# Mutational analysis of an antibody Fv against a halobacterial DUF4164 protein

The target was a DUF4164 family protein from Halobacteria, of which the sequence used may represent one domain. The site was a helical surface carrying many charged side chains, with a stretch rich in arginine and histidine, an acidic stretch, and further arginines near the C-terminus.

Target sequence: MTRTELAAASDTLREAANTAASDLATRLDEQAETVADLADRATGPDHGRLARLEHSLRDIQREADEDVAHRIDTALEEIRVYRATVEGV

Starting Fv: VH: EVQLVESGGGLVQPGGSLRLSCAASGFTISDYMMNWVRQAPGKGLEWVSWILRIYPATYYADSVKGRFTISRDNAKNSLSLQMNSLRDEDTAVYYCARNPPYSAADGMDVWGQGTTVTVSS VL: DIQMTQSPSSVSASVGDRVTITCRASQGIENELAWYQQKPGKAPKFLIYAADKLQSGVPSRFSGSGSGTDFTLTISSLQPEDFATYYCLQYFYLSYTFGGGTKVEIK

A model of the two together, with the target as the first chain:
């Protein structure tokens, strides 16, 4: 029961971490692990959980250079694709 | 100069169809999340739809879901809104609008001047 | 959909007045709120994002505040060009929602 869009977002975040400055790289790897866990959990994340994830990624993005910011933007789109399948709100 | 120009508005009968276009200049439309927003005469703004830049994912307001289709033609650097089964309440000025780059500053930063759709018998 | 309630629906004010407009979300939206200014016959102009951050080129007399469900736009000293309708927008959820608008009129 792997949520394909969230798994893709996690992979994108790990790729972003590979090119980020040391401080951001650590934060991006932590986010990638979180997203990978959400992709594999029995119960999928709700809108509120996904919105907090997106907020955390945007905070990192504000500190990032252009390449890392673009990669984070890709991950945010992948999360939004998954979020469109979630019931509620 | 960054610019969006809508076209294709007009008078149409209830139940009819209309296709709106939005031409982008000064930037590449495929690099941005894009939106349609409408405003009925004397009323407030209503968000209609968005389309993502990389993934072909779309989302619609409940009021238009199933009747309207947002799409993008990257070769023509343009956005479209196909409107089917039009109703009186669809009468509005329709704007296309762009999200800022690198979504850290969400919202819609560049707007066209709008095209008017009138649905009337 | 999230409801966005703006108040007041209109305000009469003079040049130099301090004007305060509020926007309330029916559910928490953290800081994912924008403010727009619209003059008759024109497209909306982007003023504020993330509740309190001014868009480039926006005069410093405009400020935003709030988080969660309650948000405020303040014009510290109203100028002639500020007579317009103001809208809030939540972009926290996938279905974006504008407030109903606040018309700022000359007294």
């Amino acid at each position: 029961m792997t949520r394909t869009e969230l798994a893709a977002a996690s992979d994108t975040l790990r790729e972003a971490a590979n090119t980020a400055a040391s401080d951001l790289a650590t934060r991006l790897d932590e986010q990638a692990e979180t997203v990978a866990d959400l992709a594999d959990r029995a119960t999928g994340p709700d809108h509120g959980r996904l919105a907090r994830l997106e907020h955390s990624l945007r905070d990192i993005q504000r500190e990032a250079d252009e390449d890392v910011a673009h990669r984070i933007d890709t991950a945010l789109e992948e999360i939004r694709v998954y979020r469109a399948t979630v019931e509620g709100v | 100069e960054v610019q969006l120009v809508e076209s294709g508005g007009g008078l149409v009968q209830p139940g009819g169809s209309l296709r709106l276009s939005c031409a982008a200049s000064g930037f590449t439309i495929s690099d941005y999340m894009m939106n349609w927003v409408r405003q009925a005469p004397g009323k407030g703004l209503e968000w209609v739809s968005w389309i993502l830049r990389i993934y072909p994912a779309t989302y619609y307001a409940d009021s238009v879901k199933g009747r309207f289709t947002i799409s993008r033609d990257n070769a023509k650097n343009s956005l479209s809104l196909q409107m089917n089964s039009l109703r009186d309440e669809d009468t509005a000025v329709y704007y296309c609008a762009r999200n800022p780059p690198y979504s850290a500053a969400d919202g819609m930063d560049v707007w066209g001047q709008g095209t008017t759709v009138t649905v009337s018998s | 959909d999230i409801q966005m309630t703006q108040s007041p629906s209109s305000v009469s004010a003079s040049v130099g007045d301090r004007v305060t407009i509020t926007c309330r979300a029916s559910q928490g939206i953290e800081n994912e709120l924008a403010w727009y200014q619209q003059k008759p016959g024109k497209a909306p102009k982007f003023l504020i994002y993330a509740a309190d951050k001014l868009q480039s080129g926006v005069p410093s007399r405009f400020s935003g505040s709030g988080s969660g469900t309650d948000f405020t736009l303040t014009i510290s000293s109203l100028q002639p060009e500020d007579f317009a309708t103001y809208y809030c927008l939540q972009y926290f959820y996938l279905s974006y929602t504008f407030g109903g608008g606040t018309k700022v009129e000359i007294k």

Every structure and every statement about binding here came from computation, and none from experiment. Antibody residues are prefixed HC (heavy chain) or LC (light chain) and numbered sequentially along each chain; residues without a prefix belong to the target. Each variant was compared with the parent sequence, meaning the best design up to that point.

1. The combination of HC Arg53Tyr, HC Tyr59Phe and LC Glu30Tyr lowered predicted affinity. In the parent sequence, HC Arg53 of CDR-H2 formed salt bridges with Asp73 and Glu77, HC Tyr59 rested against Ala84, and LC Glu30 of CDR-L1 grazed Arg52 and His55. The variant could not be placed reliably on the target. Removing a positive charge from the acidic stretch was a plausible cause, although the three mutations were not separated.

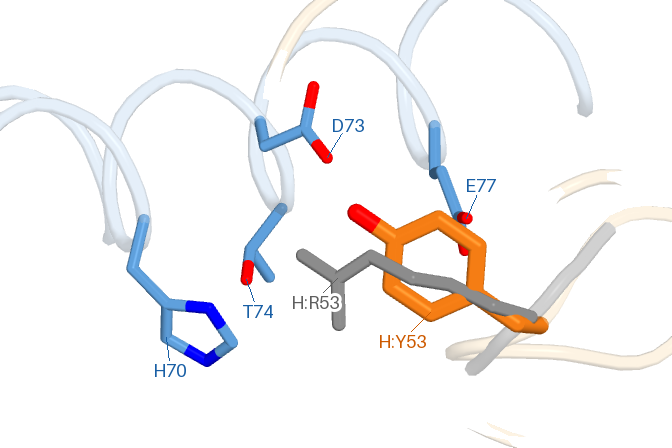
HC Arg53Tyr, overlaid on the parent pose near His70, Asp73, Thr74 and Glu77, with the old side chain in gray, the new in orange and target residues in blue. Here and below, any dashes link polar atoms that lie close in one sampled model; some don't hold up in repeat predictions, and the text doesn't count them.

2. With HC Tyr55Glu and LC Tyr93Asp, the Fv was predicted to bind much more weakly. HC Tyr55 of CDR-H2 had lain against Glu77, Glu78 and Val81 and hydrogen-bonded to Glu78, while LC Tyr93 of CDR-L3 had contacted His47 and Val89. No dependable model of the complex emerged, but a glutamate introduced beside Glu77 and Glu78 would probably be repelled.

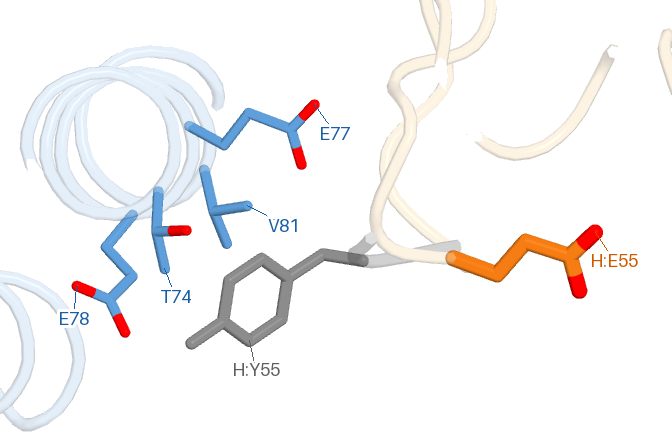
HC Tyr55Glu, overlaid on the parent pose beside Thr74, Glu77, Glu78 and Val81.

3. HC Ile54Val together with HC Ala104Lys gave a predicted loss. HC Ile54 of CDR-H2 had fitted against Thr74 and Glu77, with a backbone hydrogen bond to the latter, whereas HC Ala104 of CDR-H3 had only brushed Gln61. The variant's binding mode was uncertain. Valine offers less packing surface than isoleucine, and lysine adds bulk and charge, so either mutation could have been responsible.

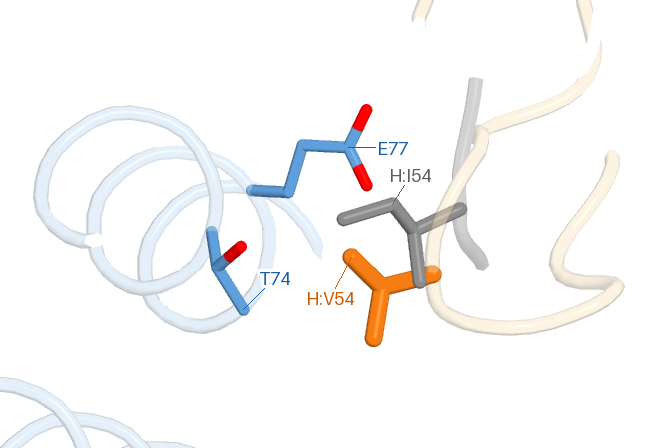
HC Ile54Val beside Thr74 and Glu77.

4. Predicted affinity was essentially unchanged by HC Tyr55Arg, HC Tyr102Arg and LC Leu94Ile. HC Tyr102 of CDR-H3 had hydrogen-bonded to Glu66 and lain against it, Ala69 and His70. Both new arginines made only glancing contacts. In CDR-L3, LC Leu94 had touched Arg80, Arg83 and Ala84, and the isoleucine met His47 and Arg83. A new hydrogen bond from HC Arg53 to Thr74 and contact between HC Ile54 and Glu78 may have offset the lost tyrosine contacts. The parent sequence was retained.

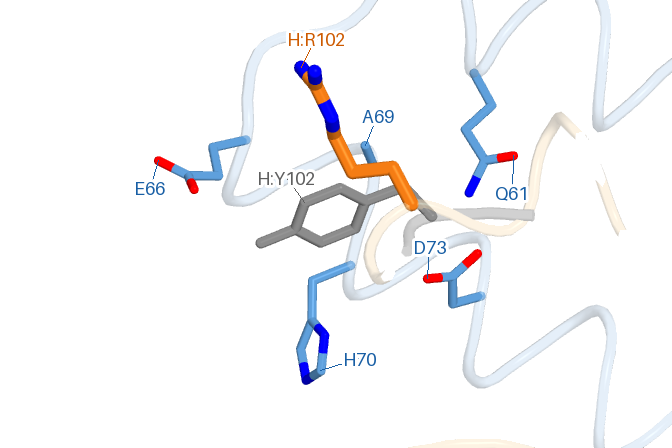
HC Tyr102Arg among Gln61, Glu66, Ala69, His70 and Asp73.

5. On its own, HC Tyr55Arg left predicted affinity about level. The arginine replaced the tyrosine's hydrogen bond to Glu78 with a salt bridge and kept contact with Val81, but not with Glu77. Elsewhere, LC Glu30 gained a salt bridge to Arg52 and HC Tyr59 left Ala84. Charge pairing appeared to compensate for the lost aromatic packing without exceeding it, and the variant was not kept.

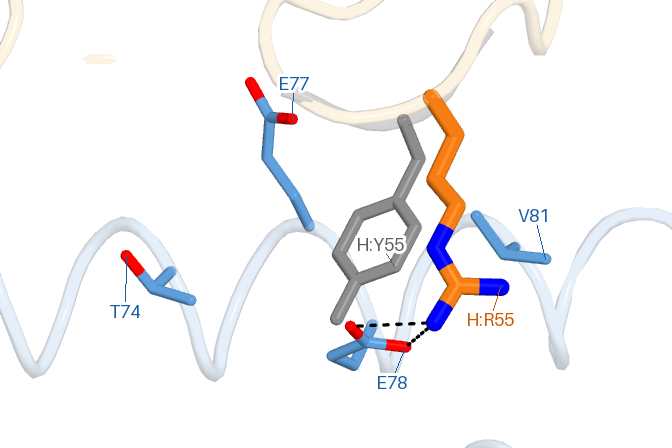
HC Tyr55Arg beside Thr74, Glu77, Glu78 and Val81.

6. The single mutation LC Tyr93Asp produced neither a predicted gain nor a loss, and the parent sequence stood. Contacts with His47 and Val89 gave way to a salt bridge with Arg83, while HC Tyr59 lost Ala84 and HC Ser103 lost its backbone hydrogen bond to Asp73. Because this aspartate was tolerated alone, HC Tyr55Glu was the likelier source of the large predicted loss in variant 2.

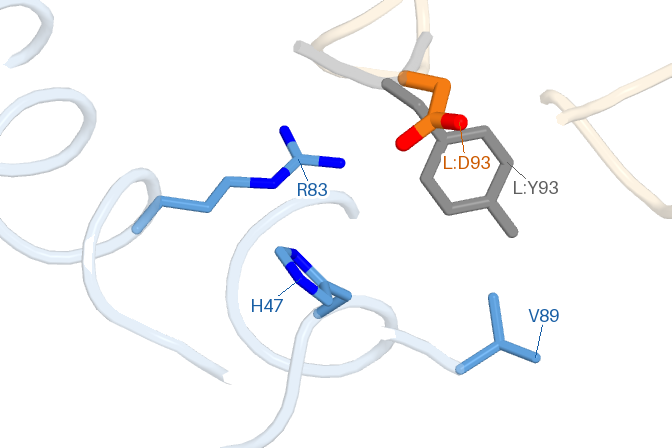
LC Tyr93Asp with His47, Arg83 and Val89.

7. Pairing HC Leu52Lys with HC Tyr102Gln made predicted affinity much lower. HC Leu52 of CDR-H2 had sat against Glu77 and Arg80, and HC Tyr102 had covered Glu66, Ala69 and His70. The new contacts could not be established with confidence. Lysine may have brought an unfavorable charge close to Arg80, and glutamine may have been a poor substitute for the broad tyrosine ring.

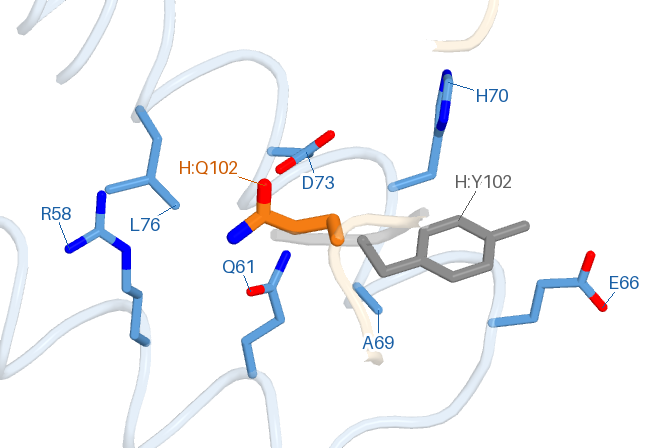
HC Tyr102Gln, overlaid on the parent pose near Gln61, Glu66, Ala69, His70 and Asp73.

8. The variant carrying HC Tyr55Gly and LC Glu30Phe was predicted to bind more tightly and became the parent sequence. LC Phe30 lay against Arg52 and His55, which the glutamate had scarcely reached; an aromatic ring is well suited to the flat faces of these side chains. HC Gly55 made no stable contact, but neighboring HC Ile54 exchanged Thr74 for Glu78 and Val81, and HC Arg53 gained a hydrogen bond to Thr74. HC Tyr59 lost contact with Ala84, and LC Leu94 with Arg80. The benefit could have come from the new ring, the adjustment of CDR-H2, or both.

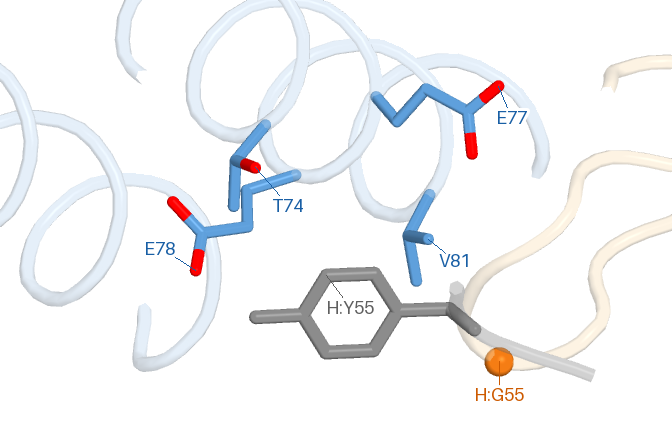
HC Tyr55Gly beside Thr74, Glu77, Glu78 and Val81.

9. Introducing HC Tyr102His and LC Tyr91Asp led to a predicted loss. The histidine still touched Glu66 and His70 and made a backbone hydrogen bond to Asp73. However, it lacked the tyrosine's contact with Ala69, its hydrogen bond to Glu66 and its backbone hydrogen bond to Gln61. LC Asp91 in CDR-L3, like the tyrosine before it, only skimmed Arg58 and Arg80. The shorter reach of histidine offered one explanation, though an effect of the LC mutation could not be excluded.

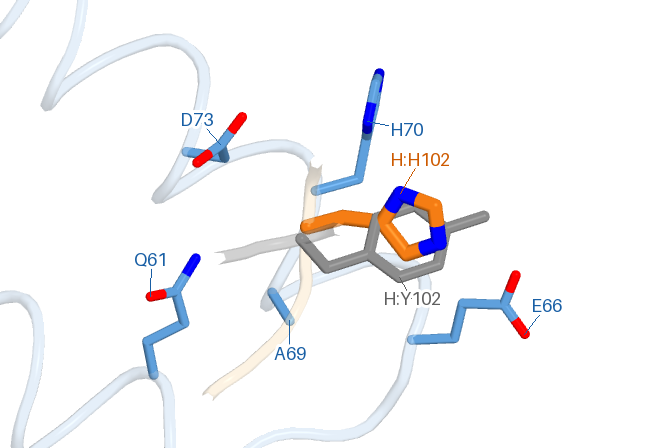
HC Tyr102His among Gln61, Glu66, Ala69, His70 and Asp73.

10. HC Ile54Val, LC Phe30Asn and LC Phe92Tyr together caused a large predicted loss. In the parent sequence, HC Ile54 contacted Glu77, Glu78 and Val81, and LC Phe30 covered Arg52 and His55. LC Phe92 of CDR-L3 touched Ala51 and made a backbone hydrogen bond to Arg83. No reliable complex was obtained. Shrinking hydrophobic side chains in both chains at once may have removed too much packing, but no single mutation could be blamed.

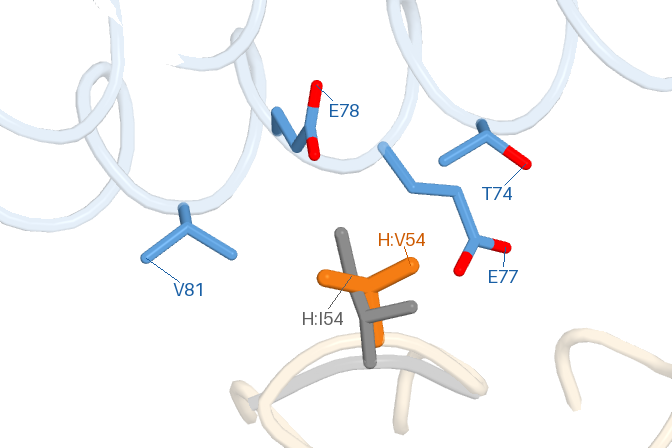
HC Ile54Val beside Thr74, Glu77, Glu78 and Val81.

11. When HC Arg53Tyr was combined with LC Ala50Leu, predicted affinity was far lower. HC Arg53 had formed salt bridges with Asp73 and Glu77 and a hydrogen bond with Thr74, whereas LC Ala50 of CDR-L2 had been in marginal contact with Arg62. The variant's position on the target was unresolved. Taken with variant 1, this suggested that the acidic stretch favored the arginine, although it was never replaced in isolation.

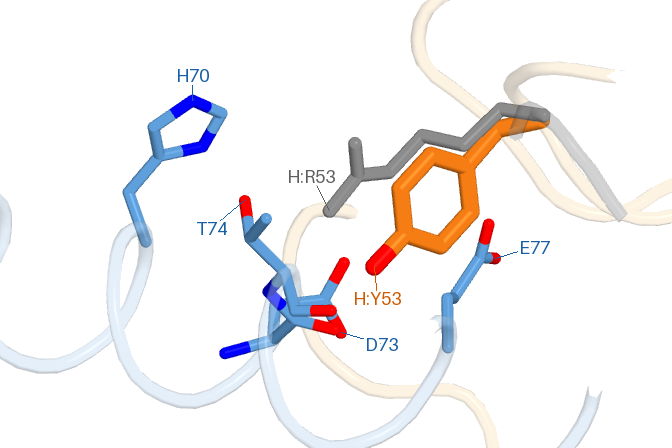
HC Arg53Tyr, overlaid on the parent pose near His70, Asp73, Thr74 and Glu77.

12. An Fv bearing HC Met33Val, HC Ser103Pro and LC Phe30Leu was predicted to bind more weakly. HC position 33 in CDR-H1 was peripheral before and after, and LC Leu30 kept the contacts with Arg52 and His55. HC Pro103, however, lost the serine's backbone hydrogen bond to Asp73. HC Arg53 also lost its salt bridge to Asp73, and HC Tyr102 its hydrogen bond to Glu66 and contact with His70. Proline restricts the backbone and has no amide hydrogen, so it may have disturbed CDR-H3, with the other mutations possibly contributing.

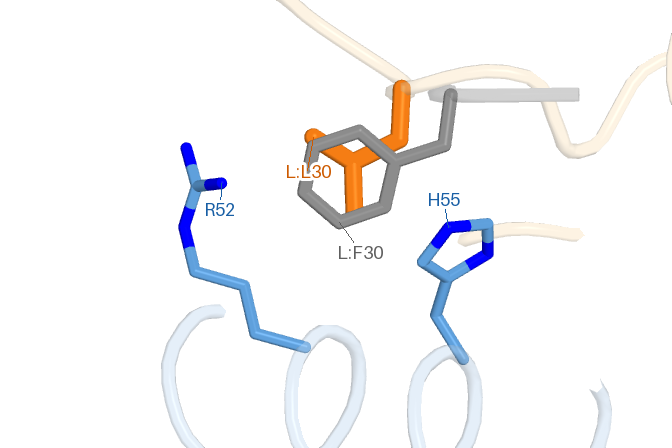
LC Phe30Leu beside Arg52 and His55.

13. With HC Ile54His and LC Glu32Ser, predicted affinity fell sharply. LC Glu32 of CDR-L1 had formed a salt bridge with Arg58 and a hydrogen bond with His55, and HC Ile54 had rested against Glu77, Glu78 and Val81. Modelling gave no trustworthy arrangement for the variant. A short, neutral serine cannot form that salt bridge, and a polar histidine ring may have fitted poorly in place of isoleucine; either could account for the result.

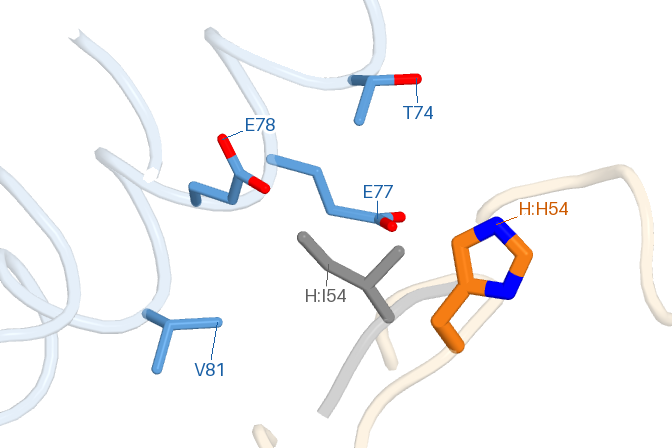
HC Ile54His beside Thr74, Glu77, Glu78 and Val81.

14. HC Gly55Arg, LC Phe92Tyr and LC Tyr93Asp yielded a predicted gain, and all three were carried forward. Where glycine had offered no stable contact, HC Arg55 formed a salt bridge with Glu78 and touched Val81, which HC Ile54 released. LC Asp93 formed a salt bridge with Arg83, which the tyrosine had only grazed. LC Tyr92 stayed against Ala51 but lost the backbone hydrogen bond to Arg83, and LC Ala50 gained contact with Arg62. The new charge pairs were a plausible explanation. However, each had made little difference when replacing tyrosine in the starting Fv, so their value may have depended on context.

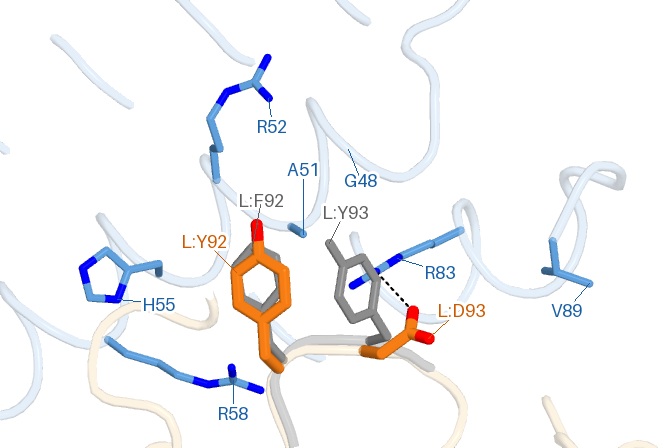
LC Phe92Tyr and LC Tyr93Asp near Ala51, Arg52, His55, Arg83 and Val89.

15. The pair HC Tyr59Ser and LC Phe30Asp resulted in much lower predicted affinity. In this parent sequence, HC Tyr59 touched Ala84 and LC Phe30 lay against Arg52 and His55. The variant could not be positioned with confidence. Although aspartate might seem to complement Arg52, the result agreed with variants 8 and 10 in suggesting that this patch preferred a large nonpolar side chain. Removal of the HC Tyr59 ring could also have mattered.

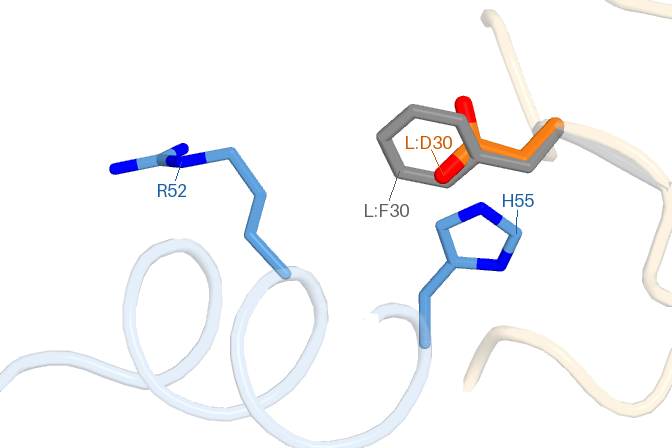
LC Phe30Asp, overlaid on the parent pose beside Arg52 and His55.

16. LC Tyr92Met alone raised predicted affinity and entered the parent sequence. Methionine kept the contact with Ala51 and restored the backbone hydrogen bond to Arg83, while LC Phe30 extended its packing to Ala51. Phenylalanine at LC position 92 had also supported that hydrogen bond, so a side chain without the tyrosine hydroxyl may have let the loop settle more favorably.

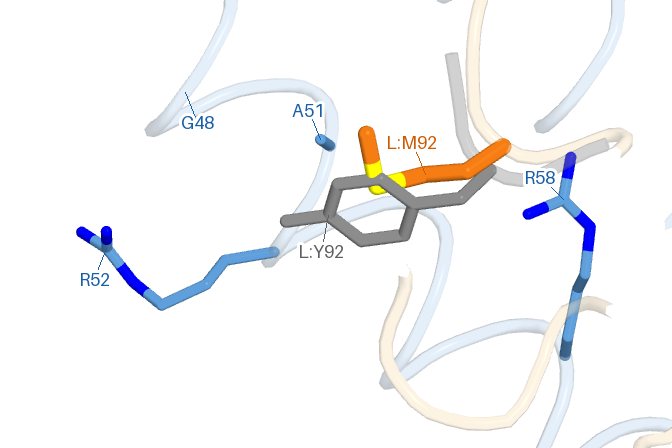
LC Tyr92Met among Gly48, Ala51, Arg52 and Arg58.

17. HC Ala105Ser made no appreciable difference to predicted affinity and was not adopted. The alanine, in CDR-H3, had no persistent contact with the target, whereas the serine hydrogen-bonded to Arg80. That bond may have done little more than repay the cost of removing water from the hydroxyl.

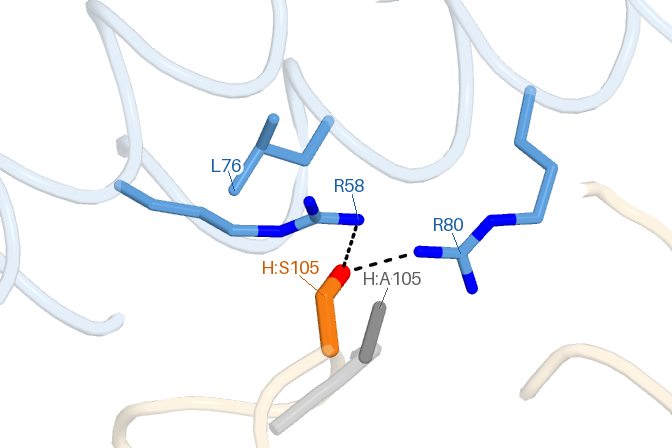
HC Ala105Ser near Arg58, Leu76 and Arg80.

The best design overall was variant 16, which was predicted to bind far more tightly than the starting Fv and had a confidently modelled interface. It differed from the start by HC Tyr55Arg, LC Glu30Phe, LC Phe92Met and LC Tyr93Asp.

Final Fv: VH: EVQLVESGGGLVQPGGSLRLSCAASGFTISDYMMNWVRQAPGKGLEWVSWILRIRPATYYADSVKGRFTISRDNAKNSLSLQMNSLRDEDTAVYYCARNPPYSAADGMDVWGQGTTVTVSS VL: DIQMTQSPSSVSASVGDRVTITCRASQGIFNELAWYQQKPGKAPKFLIYAADKLQSGVPSRFSGSGSGTDFTLTISSLQPEDFATYYCLQYMDLSYTFGGGTKVEIK

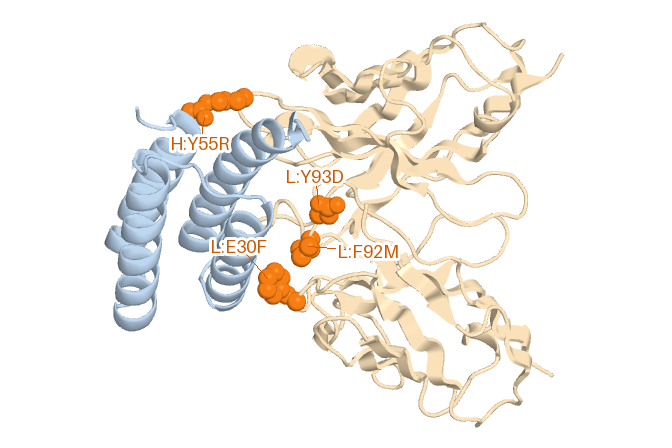
The final complex, with the target in pale blue, the Fv in pale orange and the side chains that differ from the start as orange spheres.

Overall, the predictions favored a binder that matched the target's charges locally and supported them with nonpolar packing. On the acidic stretch, this meant HC Arg53 against Asp73 and Glu77 and HC Arg55 against Glu78, although HC position 55 also accommodated tyrosine and glycine. Aliphatic HC Leu52 and HC Ile54 packed alongside, and HC Tyr102 spanned Glu66, Ala69 and His70. On the basic surface, the favored design paired LC Glu32 with Arg58 and LC Asp93 with Arg83, while Ala51, Arg52 and His55 were covered by aromatic LC Phe30, with nonpolar LC Met92 also at Ala51. HC Trp50, LC Leu94 and LC Tyr96 surrounded Arg80, though of these only the leucine was varied.

The predictions argued against an acidic residue at HC position 55, a small polar residue at LC position 30, proline at HC position 103, and replacement of HC Leu52, HC Arg53, HC Ile54 or LC Glu32. These cautions were inferred from variants with several mutations, so they are less certain than the predicted preference for methionine over tyrosine at LC position 92, which was tested alone.